Varying the loops of a nanobody against the manganese transport regulator

The nanobody covered a largely helical face of the manganese transport regulator, where acidic and basic side chains lay alongside a small nonpolar patch. All structures here were modeled, and the effects on binding are estimates that no experiment has tested.

Target sequence: MQEVRETYIERIYELKQRKGYVRATDLASILNVKPSTVTEMLQKLSKEGYVHYEKYRVVDLTPKGLVLAQQLEKRHQAIKKLLMYIGVSEEIADKDACIIEHIISKESIEKIQDFAKKI

Starting nanobody: QVQLVESGGGLVQPGGSLRLSCAASGSLDNFDKVGWYRQAPGEQRESVASMLLGIRINYADSVKGRFTISRDNAKNTVALQMNSLKPEDTAVYYCHARQKRGYISLEYWGQGTQVTVSS

Residues are numbered sequentially along each chain, not by an antibody scheme. At the start, the binder's CDR1 loop sat by target Gln77 and Lys80, and CDR2 covered target Lys81, Met84 and Tyr85. CDR3 reached a stretch that included target Glu10, Glu14, Arg18, Glu73 and Asp94. Every replacement was made in the binder, and each mutant was compared with the working design, the best one up to that point.

Mutant 1. The CDR3 replacements p.Arg101Gly and p.Leu106Trp together left computed binding about the same. Binder Arg101 had formed salt bridges with target Glu10, Glu14, Glu73 and Glu101, all of which glycine gave up. Tryptophan widened the leucine's packing on target Arg18 to include Glu14 and Gln17, and binder Lys100 gained a salt bridge to target Asp94. Opposing effects may have cancelled, and the starting nanobody remained the working design.

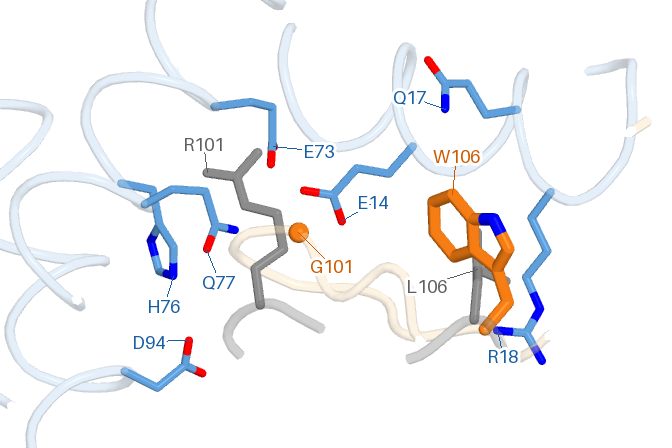
Replacements p.Arg101Gly and p.Leu106Trp near target Glu14, Arg18 and Glu73, with old side chains in gray, new ones in orange and target residues in blue. Here and below, any dashes link polar atoms that lie close in one sampled model; some don't hold up in repeat predictions, and the text doesn't count them.

Mutant 2. With p.Gly102Ile, also in CDR3, computed binding went down. The glycine's backbone had hydrogen-bonded to target Asp94, whereas the mutant could not be placed reliably on the target. A bulky, branched residue may have crowded the site or restricted the loop, but the uncertain model could not establish this. The replacement was dropped.

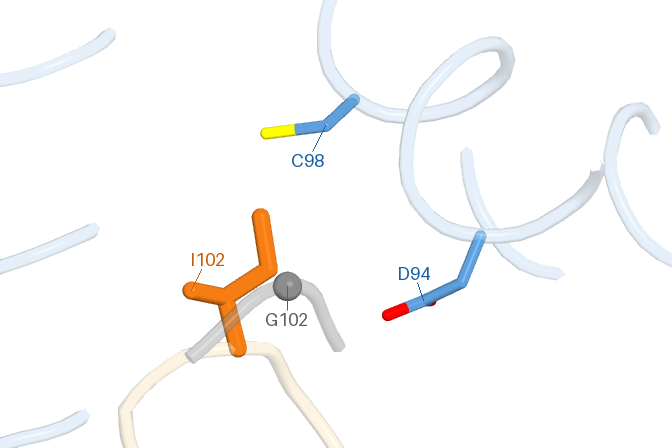
Replacement p.Gly102Ile beside target Asp94 and Cys98.

Mutant 3. Introducing p.Tyr103Asp in CDR3 gave a predicted gain. The tyrosine had hydrogen-bonded to target Arg11 and packed against both it and target Ile30. Aspartate traded these contacts for a salt bridge with Arg11, while binder Lys100 paired with target Asp94. Charge complementarity may have helped, although several contacts were lost elsewhere. This mutant became the working design.

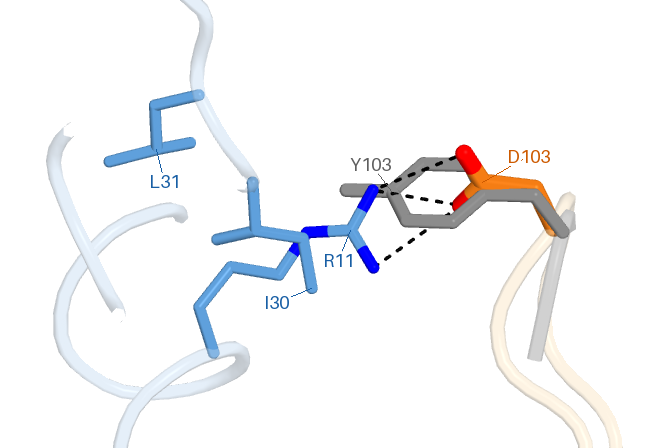
Replacement p.Tyr103Asp with target Arg11, Ile30 and Leu31.

Mutant 4. The CDR2 replacement p.Leu53Phe underperformed in silico. The leucine had rested on target Gln77, Lys80 and Lys81, with a backbone hydrogen bond to Lys81. Phenylalanine extended the packing to target Met84 but lacked that bond, and the bridge from binder Asp103 to target Arg11 also disappeared. The extra surface apparently did not compensate, so leucine stayed.

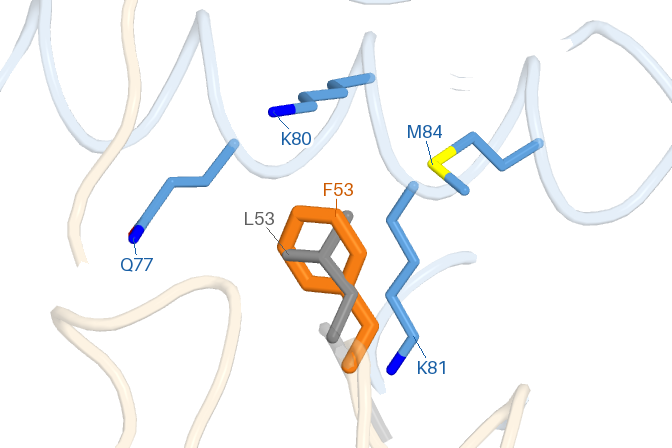
Replacement p.Leu53Phe among target Gln77, Lys80, Lys81 and Met84.

Mutant 5. Combining p.Arg56Met in CDR2 with p.Leu106Val in CDR3 was predicted to diminish binding. Methionine packed on target Met84 as the arginine had, though without its charge or capacity to donate side-chain hydrogen bonds. The shorter valine kept contact with target Arg18 but no longer reached Gln17, and binder Asp103 again lost its salt bridge. Either replacement could have been responsible, and neither was kept.

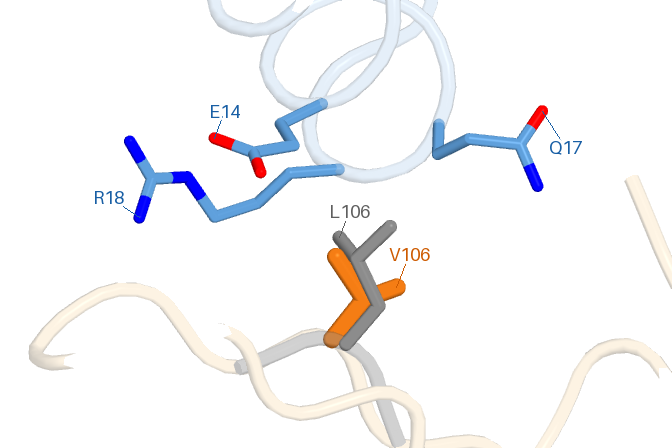
Replacement p.Leu106Val near target Glu14, Gln17 and Arg18.

Mutant 6. The pair p.Leu52Ile in CDR2 and p.Ile104Phe in CDR3 outperformed the working design in silico. Position 52 still packed on target Met84 and Glu90, while position 104 went from touching target Arg11 and Glu14 to touching Glu14 and Arg18. A flat ring can suit the nonpolar stems of such long side chains. Binder Ile55 regained its packing on target Tyr85, and binder Arg56 hydrogen-bonded to the backbone of target Met84 and Val88, although Asp103 lost its bridge. Both replacements were carried forward, their separate contributions unknown.

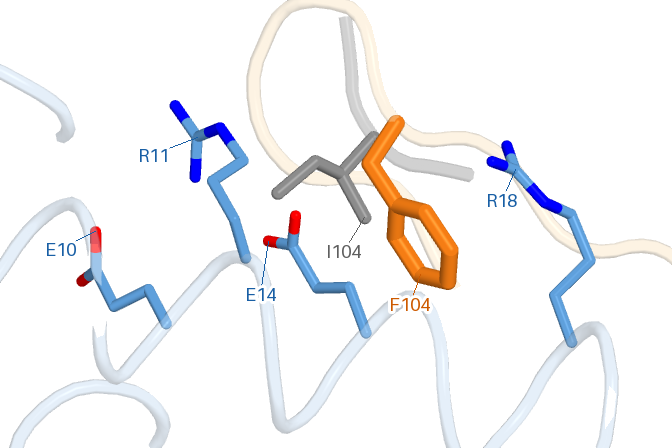
Replacement p.Ile104Phe with target Glu10, Arg11, Glu14 and Arg18.

Mutant 7. On this new background, p.Leu53Phe made no appreciable difference in silico. The ring again added target Met84 to the leucine's contacts, while binder Arg101 lost its salt bridge with target Glu73. Set beside mutant 4, this suggested that the cost of the larger residue depended on the surrounding sequence. Leucine was retained.

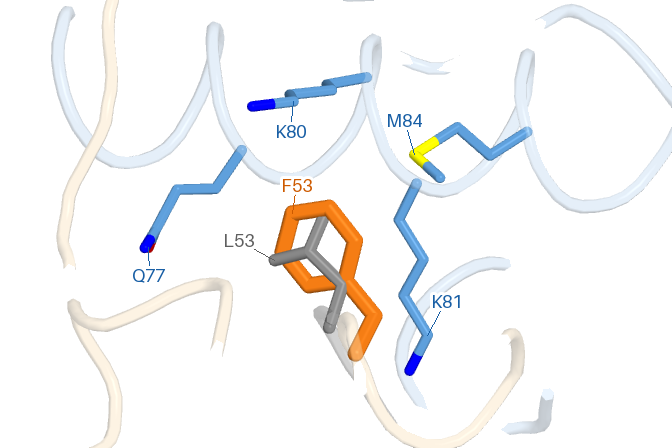
Replacement p.Leu53Phe next to target Gln77, Lys80, Lys81 and Met84.

Mutant 8. Computed binding went up with p.Gln99Lys in CDR3. Lysine preserved the glutamine's hydrogen bond to target Gln17 and added a salt bridge with target Glu73, which binder Arg101 relinquished. A long, positively charged side chain seemed well suited to serving both an amide and a carboxylate. The mutant took over as the working design.

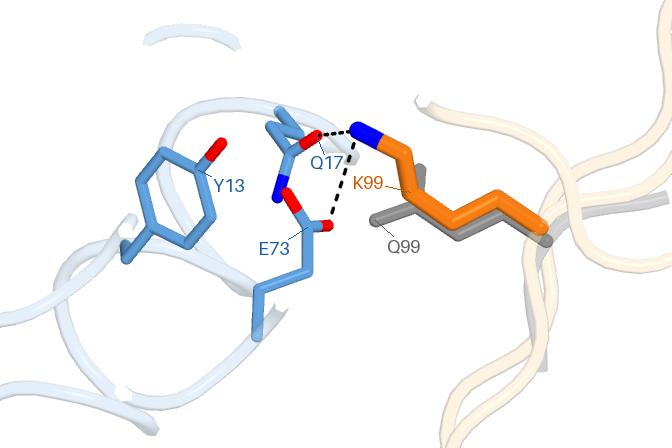
Replacement p.Gln99Lys with target Tyr13, Gln17 and Glu73.

Mutant 9. The CDR3 replacement p.Phe104Leu brought a predicted loss. In the working design, the ring lay against target Glu14 and Gln17. Leucine kept Glu14 but left Gln17 for target Arg11 and Ile30. Those new contacts probably made a poor substitute for the broad aromatic face, and phenylalanine stayed.

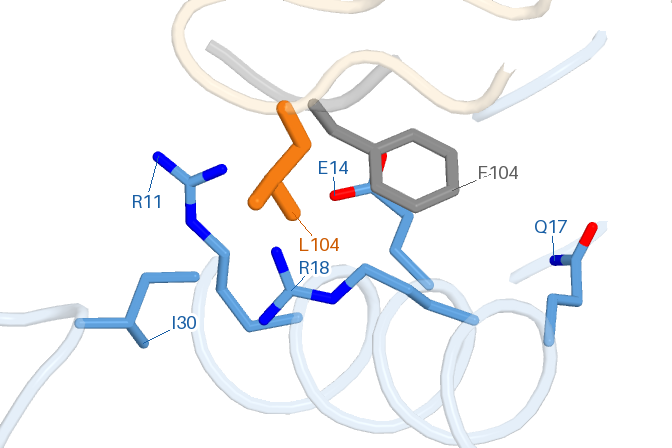
Replacement p.Phe104Leu among target Arg11, Glu14, Gln17, Arg18 and Ile30.

Mutant 10. With p.Lys99Asp in CDR3, computed binding went down sharply. The hydrogen bond to target Gln17 and the salt bridge to target Glu73 both vanished, and aspartate found no stable partner. The binder shifted on the target, losing hydrogen bonds in all three loops. Short reach and repulsion from the acidic surface were likely causes, and the replacement was rejected.

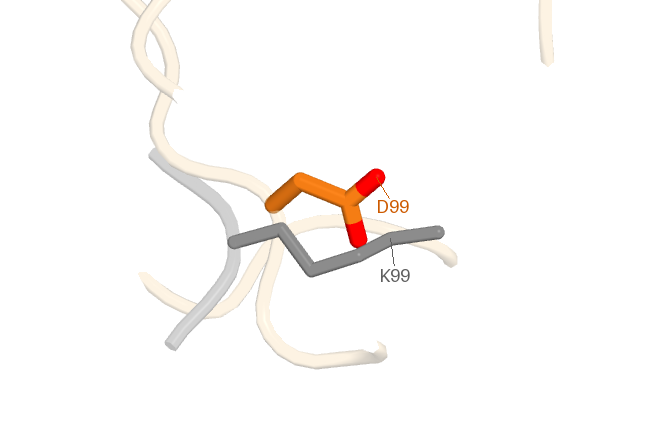
Replacement p.Lys99Asp, with the old binder laid onto the new pose and no target residue close enough to be drawn.

Mutant 11. Placing p.Leu53Asp in CDR2 was predicted to diminish binding. Aspartate formed a salt bridge with target Lys80 and touched Met84, but gave up the leucine's packing on target Gln77 and Lys81 and its backbone hydrogen bond. Even among lysines, nonpolar coverage appeared to be worth more than a new charge pair. The working design was unchanged.

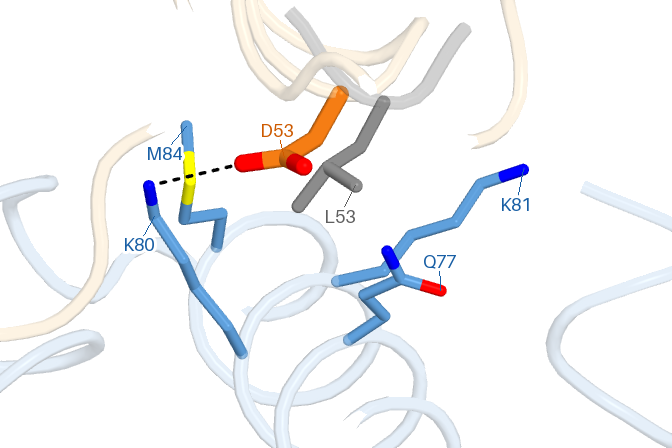
Replacement p.Leu53Asp with target Gln77, Lys80, Lys81 and Met84.

Mutant 12. The CDR3 pair p.Arg98Val and p.Phe104Met underperformed in silico. Valine made no lasting contact, removing the arginine's salt bridge with target Glu90 along with its potentially repulsive approach to target Lys80. Methionine kept target Glu14 and exchanged Gln17 for target Leu15, Arg18 and Ile30. The loss could have come from the missing bridge, the missing ring or both, and the pair was discarded.

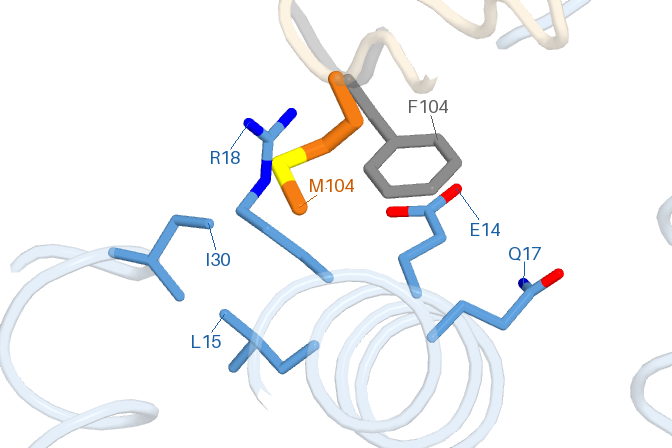
Replacement p.Phe104Met among target Glu14, Leu15, Gln17, Arg18 and Ile30.

Mutant 13. Together, p.Leu53Val in CDR2 and p.Gly102Ala in CDR3 produced a large predicted loss. Valine touched target Lys80, Lys81 and Met84, but lacked the leucine's contact with Gln77 and its backbone bond to Lys81. Alanine preserved the backbone bond to target Asp94. These modest changes did not explain the size of the loss. Strain from replacing glycine was possible but was not isolated, and neither replacement was adopted.

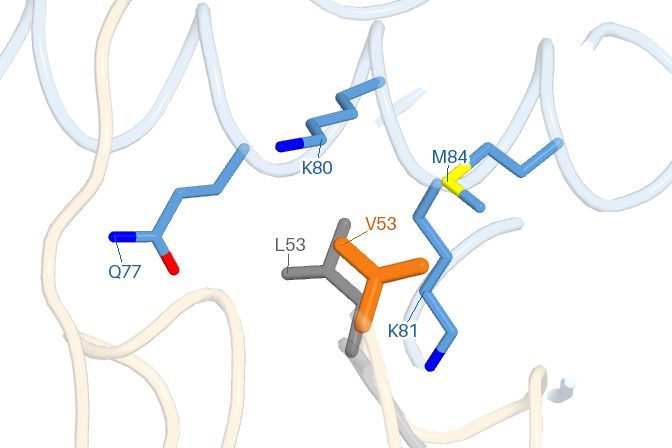
Replacement p.Leu53Val near target Gln77, Lys80, Lys81 and Met84.

Mutant 14. Computed binding held roughly steady with p.Leu106Ile in CDR3. The leucine had packed on target Gln17 and Arg18, which isoleucine only grazed. Close packing there therefore seemed to contribute little, at least when the residue stayed nonpolar and similar in size. Leucine remained in place.

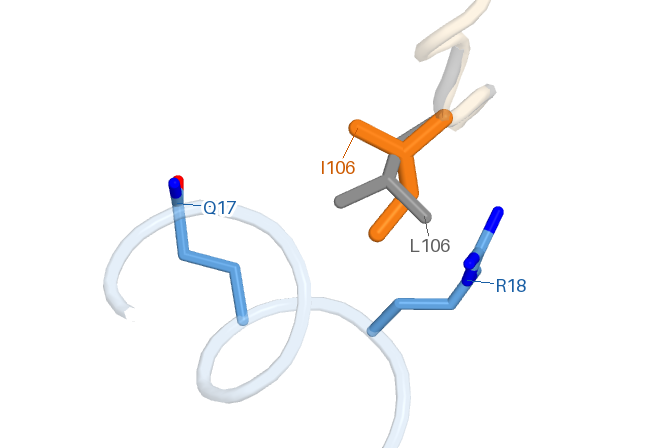
Replacement p.Leu106Ile beside target Gln17 and Arg18.

Mutant 15. A predicted loss followed p.Phe104Tyr and p.Leu106Thr in CDR3. Tyrosine hydrogen-bonded to target Arg11 and packed on target Arg11, Glu14 and Ile30, leaving Gln17 as leucine and methionine had done. The small, polar threonine also left Gln17 and hardly reached target Arg18. Uncovering this part of the helix may have been costly, though the two effects could not be separated. Both replacements were set aside.

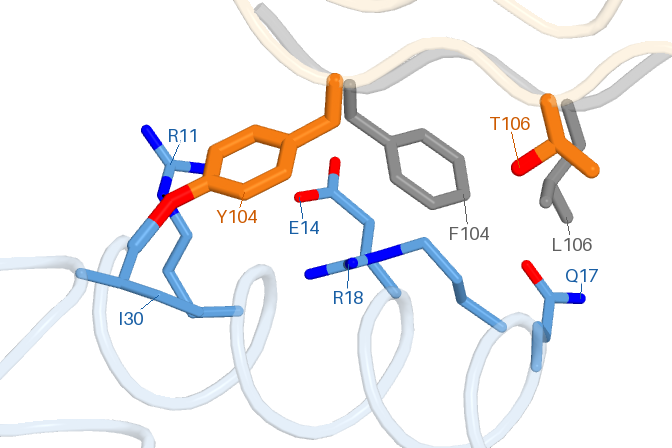
Replacements p.Phe104Tyr and p.Leu106Thr with target Arg11, Glu14, Gln17, Arg18 and Ile30.

Mutant 16. The CDR1 replacement p.Asp29Ser was essentially neutral in silico. The aspartate had made a backbone hydrogen bond with target Gln77, whereas serine only brushed that residue. The same bond had disappeared without penalty in mutant 14, suggesting that it was dispensable. Aspartate was kept.

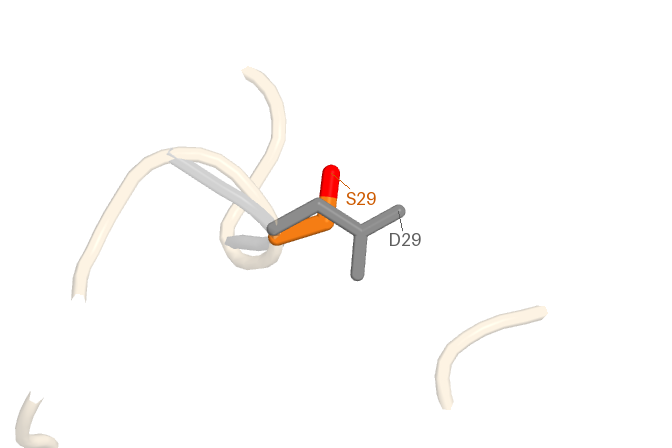
Replacement p.Asp29Ser, with no target residue close enough to be drawn.

Mutant 17. Next door in CDR1, p.Asn30Thr gave neither a predicted gain nor a predicted loss. The asparagine had made only glancing contact with target Glu73 and Gln77, and threonine formed a backbone hydrogen bond with Gln77. One more bond at this probably exposed edge appeared to add little, and the working design stood.

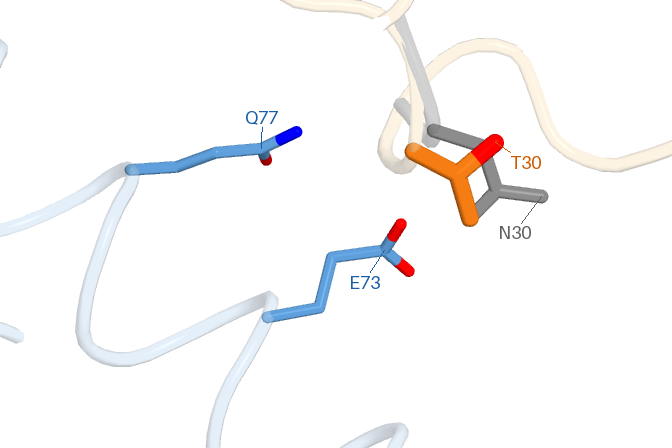
Replacement p.Asn30Thr near target Glu73 and Gln77.

The best design overall was mutant 8, which carried p.Leu52Ile, p.Gln99Lys, p.Tyr103Asp and p.Ile104Phe. It far outperformed the starting nanobody in silico, and its interface was modeled with confidence.

Final nanobody: QVQLVESGGGLVQPGGSLRLSCAASGSLDNFDKVGWYRQAPGEQRESVASMILGIRINYADSVKGRFTISRDNAKNTVALQMNSLKPEDTAVYYCHARKKRGDFSLEYWGQGTQVTVSS

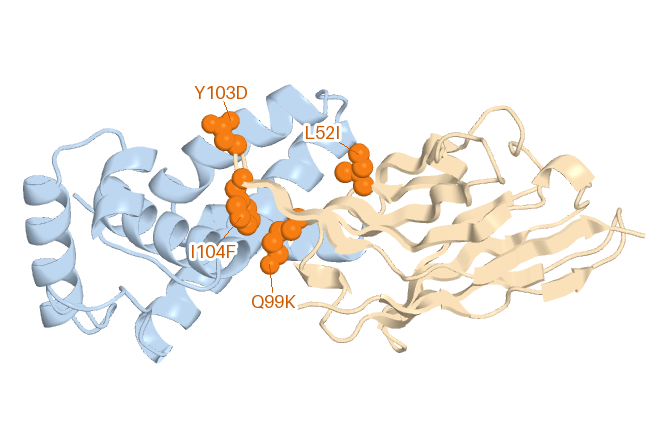
The final complex, with the target in pale blue, the binder in pale orange and the side chains that differ from the start as orange spheres.

On the acidic part of this target, the predictions favored long, basic side chains, most clearly binder Lys99 between target Gln17 and Glu73. In the final model, binder Arg98 paired with target Glu90, Lys100 with Asp94, and Arg101 with Glu10, Glu14 and Glu101, although none was tested alone and Arg101 was removed without net cost in one double mutant. Phenylalanine was preferred at binder position 104, against target Glu14 and Gln17. Aspartate beat tyrosine at 103, but its bridge to target Arg11 did not persist, leaving the reason uncertain.

Around target Lys80, Lys81 and Met84, the predictions favored nonpolar packing from binder Ile52, Leu53 and Ile55, with Arg56 bonding to the target backbone. No alternative improved on leucine at 53. Binder positions 29, 30 and 106 tolerated conservative changes without benefit. The models argued against an acid at 53 or especially 99, against trading the ring at 104 for an aliphatic chain, and, more tentatively, against any side chain in place of Gly102.